The surface that the binder covers on its target, the medium/long-chain acyl-CoA thioesterase YigI from Pseudomonadota, is mixed in character: loops carrying proline and glycine, the end of a helix, and strands that offer both greasy side chains and arginines. The enzyme family cleaves acyl-CoA into free fatty acid and coenzyme A. The binder is a nanobody, a single antibody domain that meets its target mainly through three loops, CDR1, CDR2 and CDR3. Every structure and every binding outcome described here is computed, not measured at the bench. Residues are numbered sequentially along each chain, not by an antibody scheme.

Target sequence, YigI: MVRASFAKQGMLQAIGARLVSIEPGQCRIDLPYSDAVSQQQGFFHGGAIGAIGDVAAGYAAYSLMPQGSEVLTVEYKINLVKAARPPLLLAEAQVLRAGRTLTVCRSEVFRVEGSDRELCAVLQATMMRVEPAVR

Starting nanobody sequence: EVQLVESGGGLVQPGGSLRLSCAASGSISDFLYTAWYRQAPGKGRELVAGITNQDITYYADSVKGRFTISRDNAKNTLYLQMNSLRPEDTAVYYCAFRKGWSEELNAFDYWGQGTLVTVSS

Predicted complex (target, then binder):
């Protein structure tokens, strides 16, 4: 279900993002470096960092919702705490609090090379559960 | 009021298999999270596996690749298929169900009485 939904994320497909794992309240998405996600100094663009952090938070929240639910991002704050260098980013999202309507998540985005990980961004995101349209 | 009854425990040799069942008195599809816990002699209760209403699963590292959690909504039953059993898996196994929303993922409203699994030569 989540993997099929991820395949329909047109922006994430276009930039080459990949769903790494999904567990109750947790989601991991990685993003290989390419020109599509570059900024002028050869780092990952802050927009791409935000995208994988946001989508990972959305699926982490979704994993705890009743079947038939949809999820929307209400807001997130991102702190870009270190330059995100090639070759790979990994977004790791975790649910902090899950209510009936709102779910608060934390996403951390790491630069990954071999066994080394370096924190590049931290997000706090609020997700809203929406019931599917039946009309 | 939901009652949970486990079955399927027993004595099995190392390398063997067992399938545990947890029958619910209400509709299992109403629960947001359902899980199996175990408690070995002299130890605390530990989470073994869980499955969400979205069919997203969790497994403790000690059981990954050997145990499979599943739900059958038509039978209102939660299952734990246990393969390649080891003496360390010896414990009383409990099912646990959460109906409502909770700020804690592993906070459960209903528990079964347990079924004993013994793995020994």
């Amino acid at each position: 279900m989540v993997r099929a939904s991820f395949a329909k994320q047109g922006m994430l497909q276009a930039i080459g993002a990949r769903l790494v794992s999904i567990e109750p309240g947790q989601c991991r998405i990685d993003l290989p470096y390419s020109d599509a996600v570059s900024q002028q100094q050869g780092f990952f663009h802050g927009g791409a960092i935000g995208a994988i952090g946001d989508v990972a938070a959305g699926y982490a929240a979704y994993s705890l919702m009743p079947q038939g639910s949809e999820v929307l991002t209400v807001e997130y704050k991102i702190n870009l705490v270190k330059a995100a260098r090639p070759p790979l980013l990994l977004a790791e999202a975790q649910v902090l609090r899950a209510g009936r309507t709102l779910t608060v998540c934390r996403s951390e985005v790491f630069r990954v090379e071999g066994s080394d990980r370096e924190l590049c961004a931290v997000l706090q995101a609020t997700m809203m559960r929406v019931e599917p349209a039946v009309r | 009021e939901v009652q949970l009854v486990e079955s399927g425990g027993g004595l099995v040799q190392p390398g063997g298999s067992l399938r545990l069942s947890c029958a619910a008195s209400g509709s299992i599809s109403d629960f947001l999270y359902t899980a199996w816990y175990r408690q070995a002699p002299g130890k605390g209760r530990e989470l073994v596996a869980g499955i969400t209403n979205q069919d997203i699963t969790y497994y403790a590292d000690s059981v990954k690749g050997r145990f499979t959690i599943s739900r059958d909504n038509a039978k209102n039953t939660l299952y734990l298929q246990m393969n390649s059993l080891r003496p360390e898996d010896t414990a009383v196994y409990y099912c646990a169900f959460r109906k409502g929303w909770s700020e804690e993922l592993n906070a459960f409203d209903y528990w079964g009485q347990g079924t004993l699994v013994t793995v020994s030569s």

In the starting model, CDR2 does much of the work. The binder's Ile56 lies against the target's Ile22, Glu23, Pro24 and Ser63, while Gln54 hydrogen-bonds to Tyr62 and to the backbone of Met65 and Pro66. Asp55 hydrogen-bonds to Gln67. From CDR1, Leu32 meets Pro66 and Tyr33 meets Pro24. From CDR3, Trp101 reaches Pro66, Gly99, Arg100 and Arg129, Glu103 forms a salt bridge with Arg97, and Leu105 touches Pro24 and Leu64. This is the first working design.

The first design combines I56W in CDR2 with E103R in CDR3. Ile56 fills the space beside the target's Ile22, Glu23, Pro24 and Ser63, and Glu103 pairs with Arg97. Judged against the working design, the I56W, E103R variant's predicted hold on the target is looser, and the working design stays as it was. The modelled pose changes: Trp56 now lies against Met65, Pro66, Arg100 and Arg129, and Arg103 pairs with the target's Glu108. A likely reason is that the indole is too large for the site Ile56 occupied, though the two edits cannot be separated.

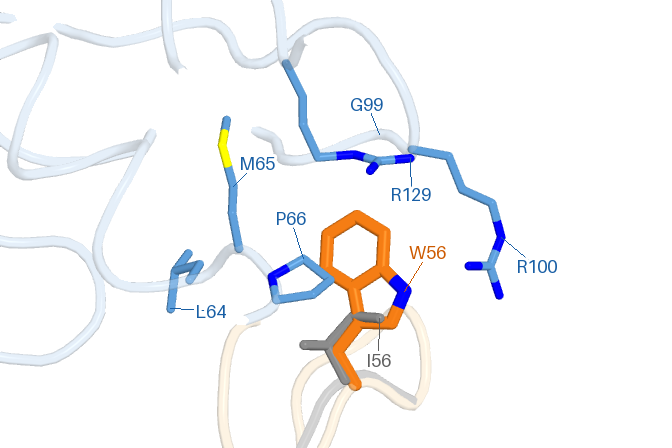
Close-up of I56W, with the old binder laid onto the new pose; the old side chain is gray, the new one orange, and the target's Leu64, Met65, Pro66, Gly99, Arg100 and Arg129 are blue. The close-ups each come from a single predicted structure, whose polar contacts are dashed; the text goes by what most predictions agree on, which may be fewer bonds.

The next design places I56D and Y58V together in CDR2. Ile56 has the contacts just described, and Tyr58 lies against the target's Pro24. Grafting I56D and Y58V onto the working design is predicted to loosen its grip on the target by a large margin, so neither edit is kept. The model settles on no reliable pose, which leaves no new contacts to read. Asp56 probably puts a charge where a greasy side chain had been, close to the target's own acidic Glu23, but the share owed to Val58 is unknown.

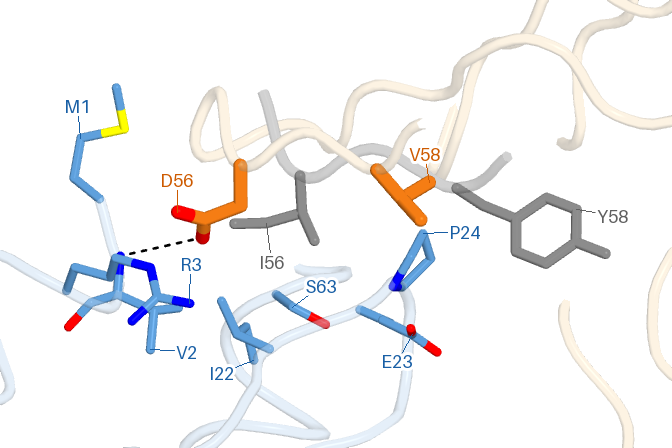
Close-up of I56D and Y58V, with the target's Met1, Val2, Arg3, Ile22, Glu23, Pro24 and Ser63.

Two CDR3 edits follow, W101Q and E103W. Trp101 covers the target's Pro66, Gly99, Arg100 and Arg129, and Glu103 holds its salt bridge with Arg97. The predicted effect of W101Q with E103W is unfavorable for binding, and the working design is retained. Gln101 keeps only Gly99, while Trp103 moves onto Pro24, Leu64 and Val95. Elsewhere, Leu32 and Asn53 lose Pro66, and Asn53 also loses its side-chain hydrogen bond to the backbone of Gln67. The new tryptophan gains greasy contact but appears not to repay the broad aromatic surface and the negative charge given up.

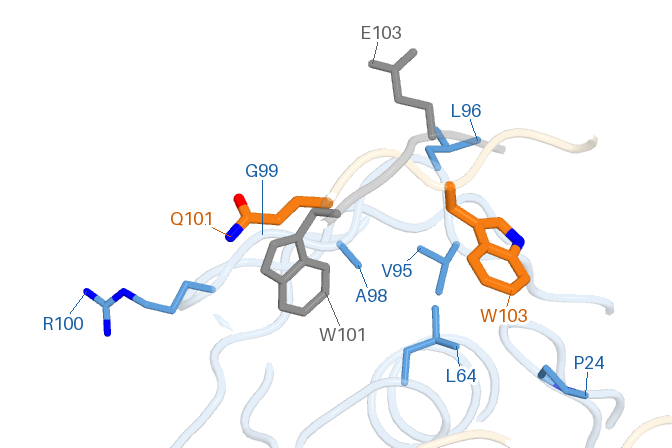
Close-up of W101Q and E103W, with the old binder laid onto the new pose and the target's Pro24, Leu64, Val95, Leu96, Ala98, Gly99 and Arg100.

T52S and N53R come next, side by side in CDR2. Thr52 touches the target's Pro24 and hydrogen-bonds through its side chain to the backbone of Ser63. Asn53 touches Pro66 and exchanges hydrogen bonds with Gln67, one from its backbone and one from its side chain. The binder is changed by T52S and N53R, and what is predicted to follow for binding is enhancement; this becomes the working design. Ser52 keeps both of its predecessor's contacts. Arg53 lies along Met65 and Pro66, hydrogen-bonds to the backbone of Leu64, and keeps the backbone bond to Gln67. Trp101 also shifts, leaving Pro66 for Pro24 and Leu64 and hydrogen-bonding to the backbone of Val95. The longer, polar arginine plausibly helps by reaching more of the loop, although the pair was changed together.

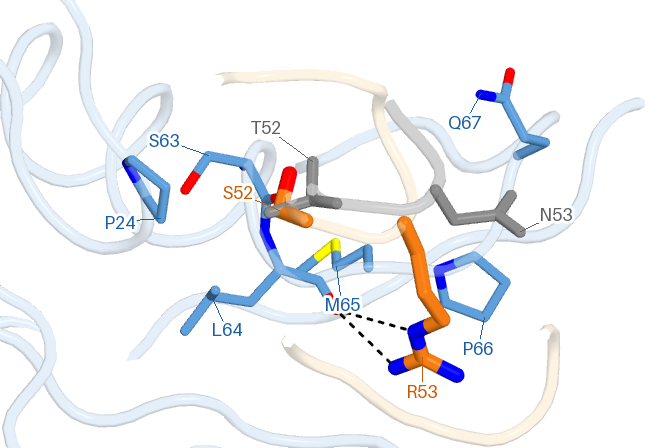
Close-up of N53R and T52S, with the target's Pro24, Ser63, Leu64, Met65, Pro66 and Gln67.

The edit R53A then trims that arginine to a methyl group. Arg53 has the contacts just listed with Leu64, Met65, Pro66 and Gln67. Judged against the working design, the R53A variant's predicted hold on the target is much looser, and Arg53 remains. Ala53 keeps only its backbone hydrogen bond to Gln67. Trp101 swings back from Pro24 and Leu64 toward Pro66 and Gly99, and Ser52 leaves Pro24. Because this edit stands alone, it suggests that the arginine side chain itself matters here.

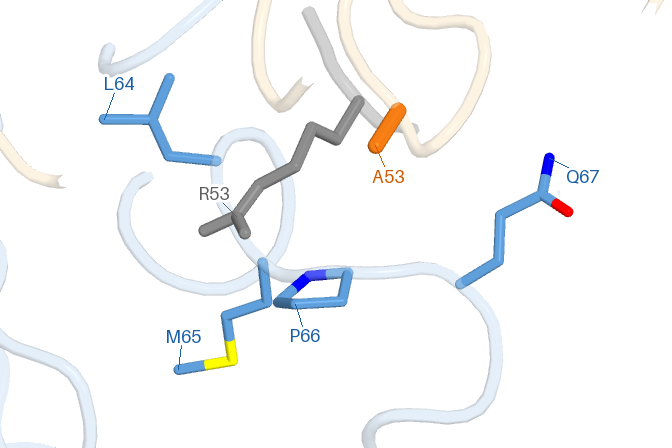
Close-up of R53A, with the target's Leu64, Met65, Pro66 and Gln67.

R53I is next paired with W101N. Arg53 reaches over the loop as before, while Trp101 touches the target's Pro24, Leu64 and Val95, hydrogen-bonds through its side chain to the backbone of Val95, and shares a backbone-to-backbone hydrogen bond with Ala98. Grafting R53I and W101N onto the working design is predicted to loosen its grip on the target severely; both are dropped. No dependable pose emerges. Isoleucine cannot supply arginine's side-chain hydrogen bond and asparagine lacks tryptophan's aromatic surface, so either loss could contribute.

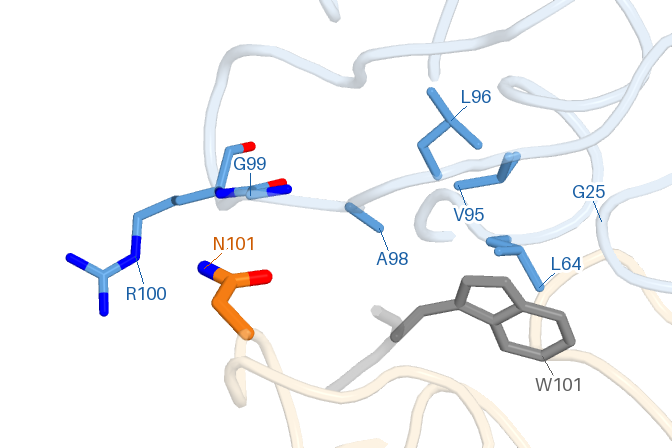
Close-up of W101N, with the variant laid onto the earlier design's pose and the target's Gly25, Leu64, Val95, Leu96, Ala98, Gly99 and Arg100.

In CDR1, the edit L32W replaces a side chain that now rests on the target's Leu64. The predicted effect of L32W is strongly unfavorable for binding, and Leu32 stays. The modelled complex is too uncertain to show where Trp32 goes. Size is the likeliest problem, since tryptophan is greasy like leucine but far bulkier.

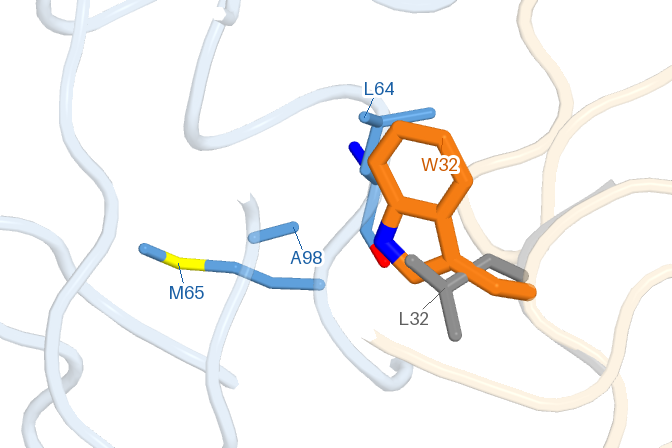
Close-up of L32W, with the variant laid onto the earlier design's pose and the target's Leu64, Met65 and Ala98.

S52D returns to CDR2, where Ser52 sits against the target's Pro24 and hydrogen-bonds through its side chain to the backbone of Ser63. The binder is changed by S52D, and what is predicted to follow for binding is heavy impairment, so Ser52 is kept. The prediction gives no trustworthy placement for Asp52. The added negative charge, with no basic partner among the residues Ser52 touches, is a reasonable suspect.

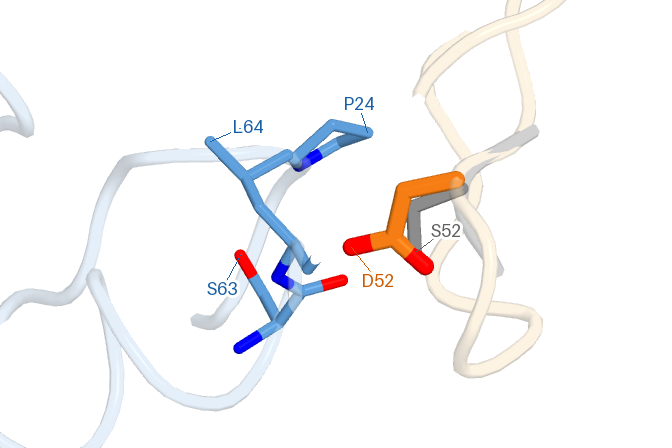
Close-up of S52D, with the variant laid onto the earlier design's pose and the target's Pro24, Ser63 and Leu64.

The edit I56V shortens the CDR2 side chain that lies among the target's Ile22, Glu23, Pro24 and Ser63. Judged against the working design, the I56V variant's predicted hold on the target is neither firmer nor looser, and the edit is not carried forward. Val56 touches the same four residues, and the binder's Tyr58 gains contact with Glu23. Valine is only slightly smaller and just as greasy, which probably explains the tolerance.

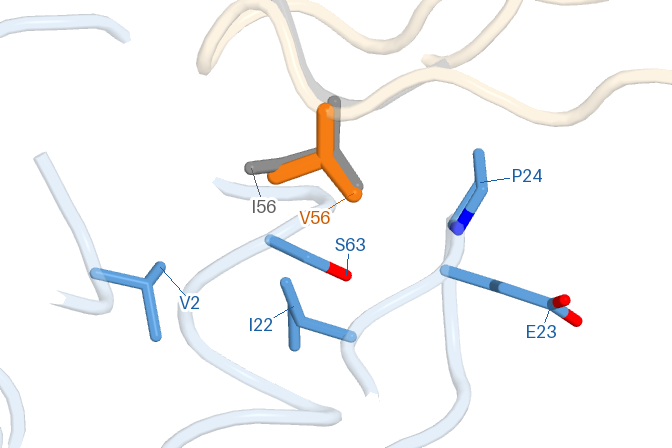
Close-up of I56V, with the target's Val2, Ile22, Glu23, Pro24 and Ser63.

W101N now appears with E103Q in CDR3. Trp101 has its contacts with Pro24, Leu64, Val95 and Ala98; Glu103 lies on the target's Leu96, shares a backbone-to-backbone hydrogen bond with it, and forms a salt bridge with Arg106. Grafting W101N and E103Q onto the working design is predicted to loosen its grip on the target, and the working design stands. Asn101 touches only Arg97, and Gln103 merely grazes Val95 and Leu96. The pair gives up both aromatic surface and negative charge, and the comparison cannot say which costs more.

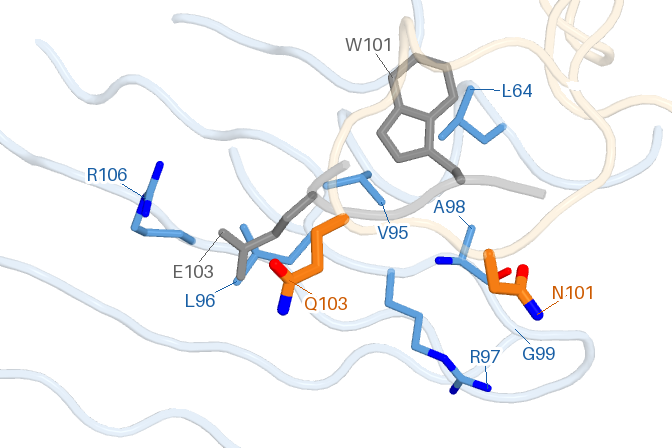
Close-up of W101N and E103Q, with the target's Leu64, Val95, Leu96, Arg97, Ala98, Gly99 and Arg106.

R53I is tried again, this time with I56L. Arg53 spans Leu64, Met65, Pro66 and Gln67, and Ile56 sits among Ile22, Glu23, Pro24 and Ser63. The predicted effect of R53I with I56L is strongly unfavorable for binding, and both original residues remain. The model offers no pose firm enough to interpret. Loss of the arginine's polar reach is a plausible cause; whether leucine at position 56 adds harm is left open.

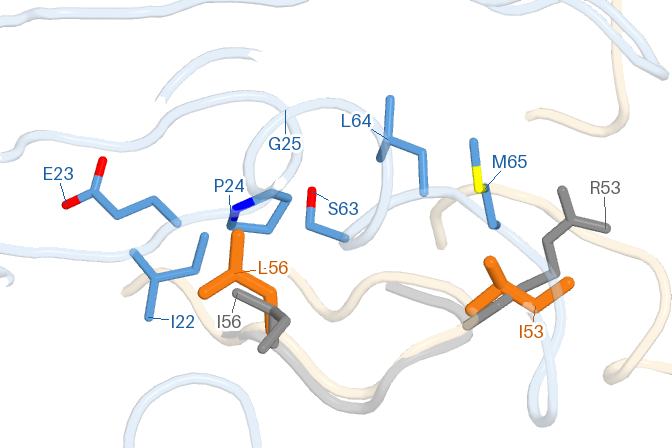
Close-up of I56L and R53I, with the variant laid onto the earlier design's pose and the target's Ile22, Glu23, Pro24, Gly25, Ser63, Leu64 and Met65.

The next design joins Q54F and T57R in CDR2. Gln54 hydrogen-bonds to the target's Tyr62 and to the backbone of Met65 and Pro66, and also touches Ser63. Thr57 only skims Ile22, Glu23 and Pro24. The binder is changed by Q54F and T57R, and what is predicted to follow for binding is severe impairment; neither edit is adopted. Again, no pose can be relied on. Phenylalanine cannot make glutamine's side-chain hydrogen bonds, a likely part of the cost, but Arg57 cannot be cleared of blame.

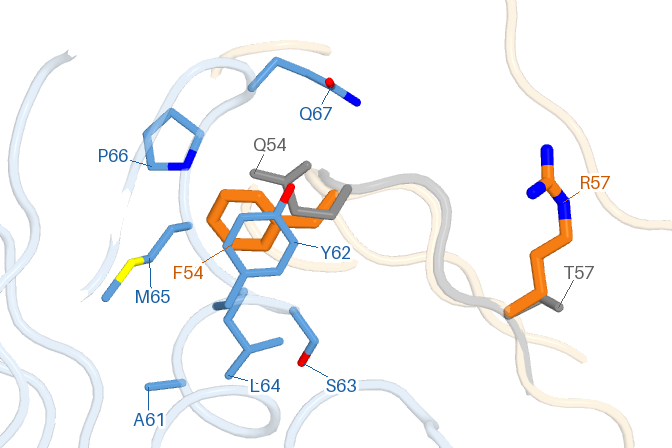
Close-up of Q54F and T57R, with the variant laid onto the earlier design's pose and the target's Ala61, Tyr62, Ser63, Leu64, Met65, Pro66 and Gln67.

Y33F removes a single hydroxyl from CDR1, on a ring that lies against the target's Pro24. Judged against the working design, the Y33F variant's predicted hold on the target is essentially the same, and Tyr33 stays. Phe33 keeps the contact with Pro24. The aromatic ring, common to both residues, probably provides what matters here.

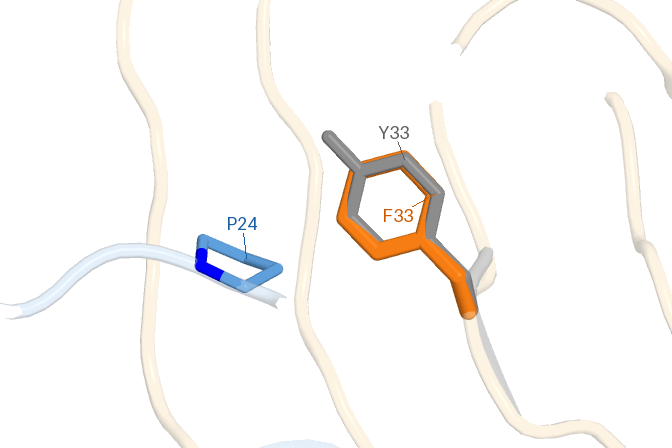
Close-up of Y33F, with the target's Pro24.

S52L tests a larger, greasy side chain where Ser52 touches the target's Pro24 and hydrogen-bonds to the backbone of Ser63. Grafting S52L onto the working design is predicted to loosen its grip on the target greatly, and Ser52 remains. No confident contacts can be assigned to Leu52. Leucine is bulkier and cannot make the side-chain hydrogen bond, and either difference may be to blame.

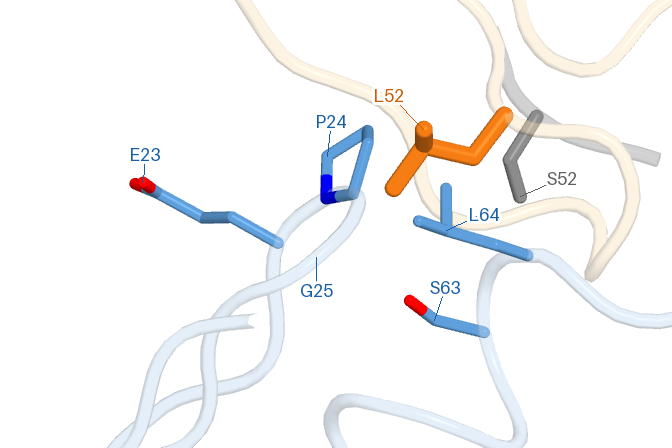
Close-up of S52L, with the variant laid onto the earlier design's pose and the target's Glu23, Pro24, Gly25, Ser63 and Leu64.

E103S changes CDR3 alone. Glu103 touches the target's Leu96, bonds to it backbone to backbone, and forms a salt bridge with Arg106. The predicted effect of E103S is strongly unfavorable for binding, and Glu103 is kept. The modelled arrangement is not reliable enough to trace Ser103. Serine is shorter and uncharged, so the loss of a negative charge near the target's arginines is a plausible reason.

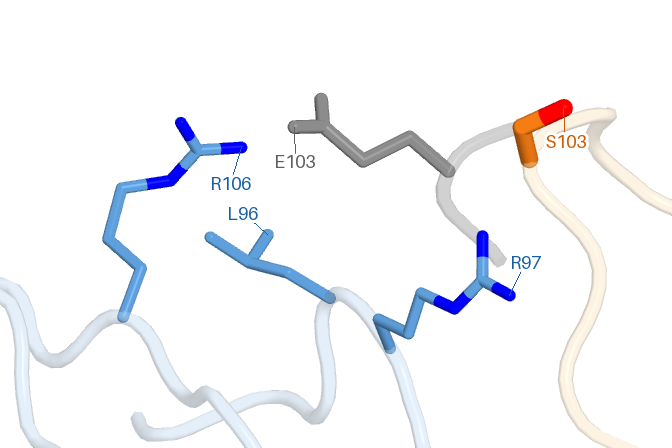
Close-up of E103S, with the variant laid onto the earlier design's pose and the target's Leu96, Arg97 and Arg106.

Y58K replaces the CDR2 tyrosine that lies against the target's Pro24. The binder is changed by Y58K, and what is predicted to follow for binding is enhancement; Lys58 joins the working design. It leaves Pro24 and forms a salt bridge with the target's Glu23, while the salt bridge between Glu103 and Arg106 disappears from the model. The opposite charges of lysine and Glu23 offer a simple explanation for the gain.

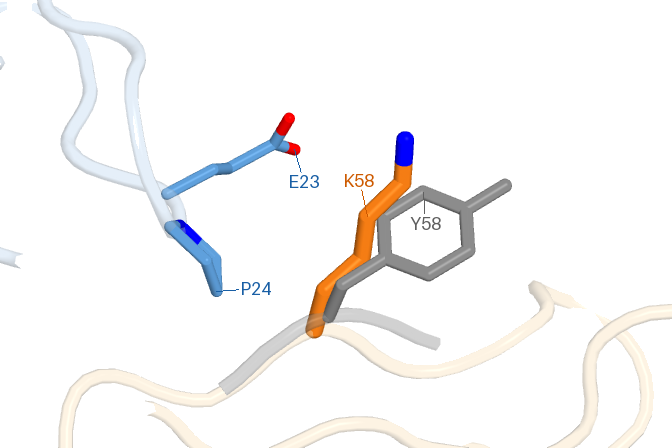
Close-up of Y58K, with the target's Glu23 and Pro24.

L32V trims the CDR1 side chain that rests on the target's Leu64. Judged against the working design, the L32V variant's predicted hold on the target is neither firmer nor looser, and Leu32 is retained. Val32 makes only light contact with Leu64. The smaller side chain stays greasy, and the lost contact seems to count for little.

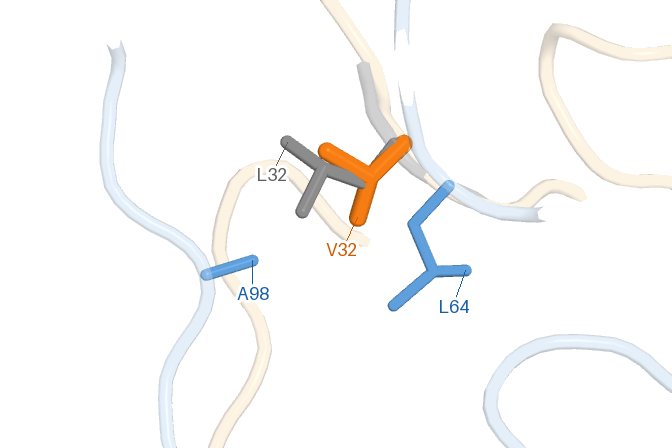
Close-up of L32V, with the target's Leu64 and Ala98.

K99R exchanges one basic residue for another in CDR3, at a position with no steady contact with the target. Grafting K99R onto the working design is predicted to leave its grip on the target unchanged, and Lys99 stays. Arg99 finds no steady contact either, which fits the flat outcome.

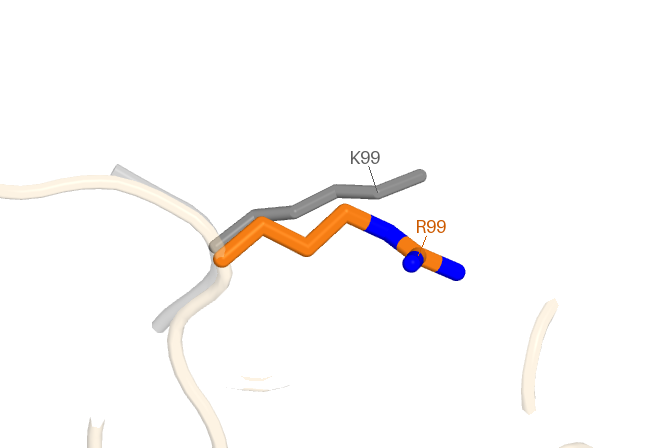
Close-up of K99R, where no target residue is close enough to be drawn.

The working design at this point is the overall best, predicted to bind far better than the starting nanobody. It carries T52S, N53R and Y58K, and its modelled interface is confident.

Final nanobody sequence: EVQLVESGGGLVQPGGSLRLSCAASGSISDFLYTAWYRQAPGKGRELVAGISRQDITKYADSVKGRFTISRDNAKNTLYLQMNSLRPEDTAVYYCAFRKGWSEELNAFDYWGQGTLVTVSS

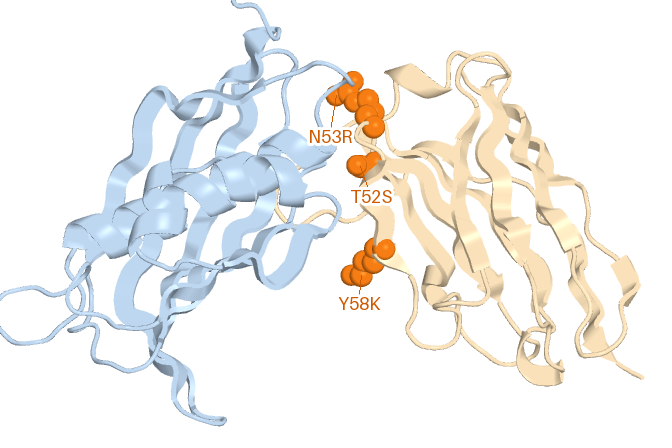
The whole final complex, with the target pale blue, the binder pale orange, and the side chains that differ from the start shown as orange spheres.

What this target wants from a binder, as far as the predictions show, is a CDR2 matched closely to the loops around Pro24 and Met65 to Gln67, supported by CDR3. Position 53 favors arginine, whose side chain reaches the backbone of Leu64 and covers Met65 and Pro66; cutting it back to alanine is costly. Position 52 favors a small, neutral side chain with a hydroxyl, and both aspartate and leucine fare badly there. Position 56 accepts isoleucine or valine beside Ile22 and Pro24; tryptophan, aspartate and leucine appear only in weaker pairs, so their individual costs remain uncertain. Position 58 favors lysine, facing Glu23.

Gln54 is best kept for its hydrogen bonds, though its only replacement came with a second edit. In CDR1, position 32 wants a modest greasy side chain and not tryptophan, while position 33 needs an aromatic ring but not its hydroxyl. In CDR3, the predictions favor keeping Trp101 for its broad contact with Pro24, Leu64 and Val95, although it was never changed alone. Glu103 also merits keeping, since serine alone is costly; yet its salt bridge with Arg106 is absent from the best model, so that bond cannot be the whole reason. The predictions advise against oversized side chains at positions 32 and 52, a negative charge at position 52, and effort spent on position 99, which does not touch the target.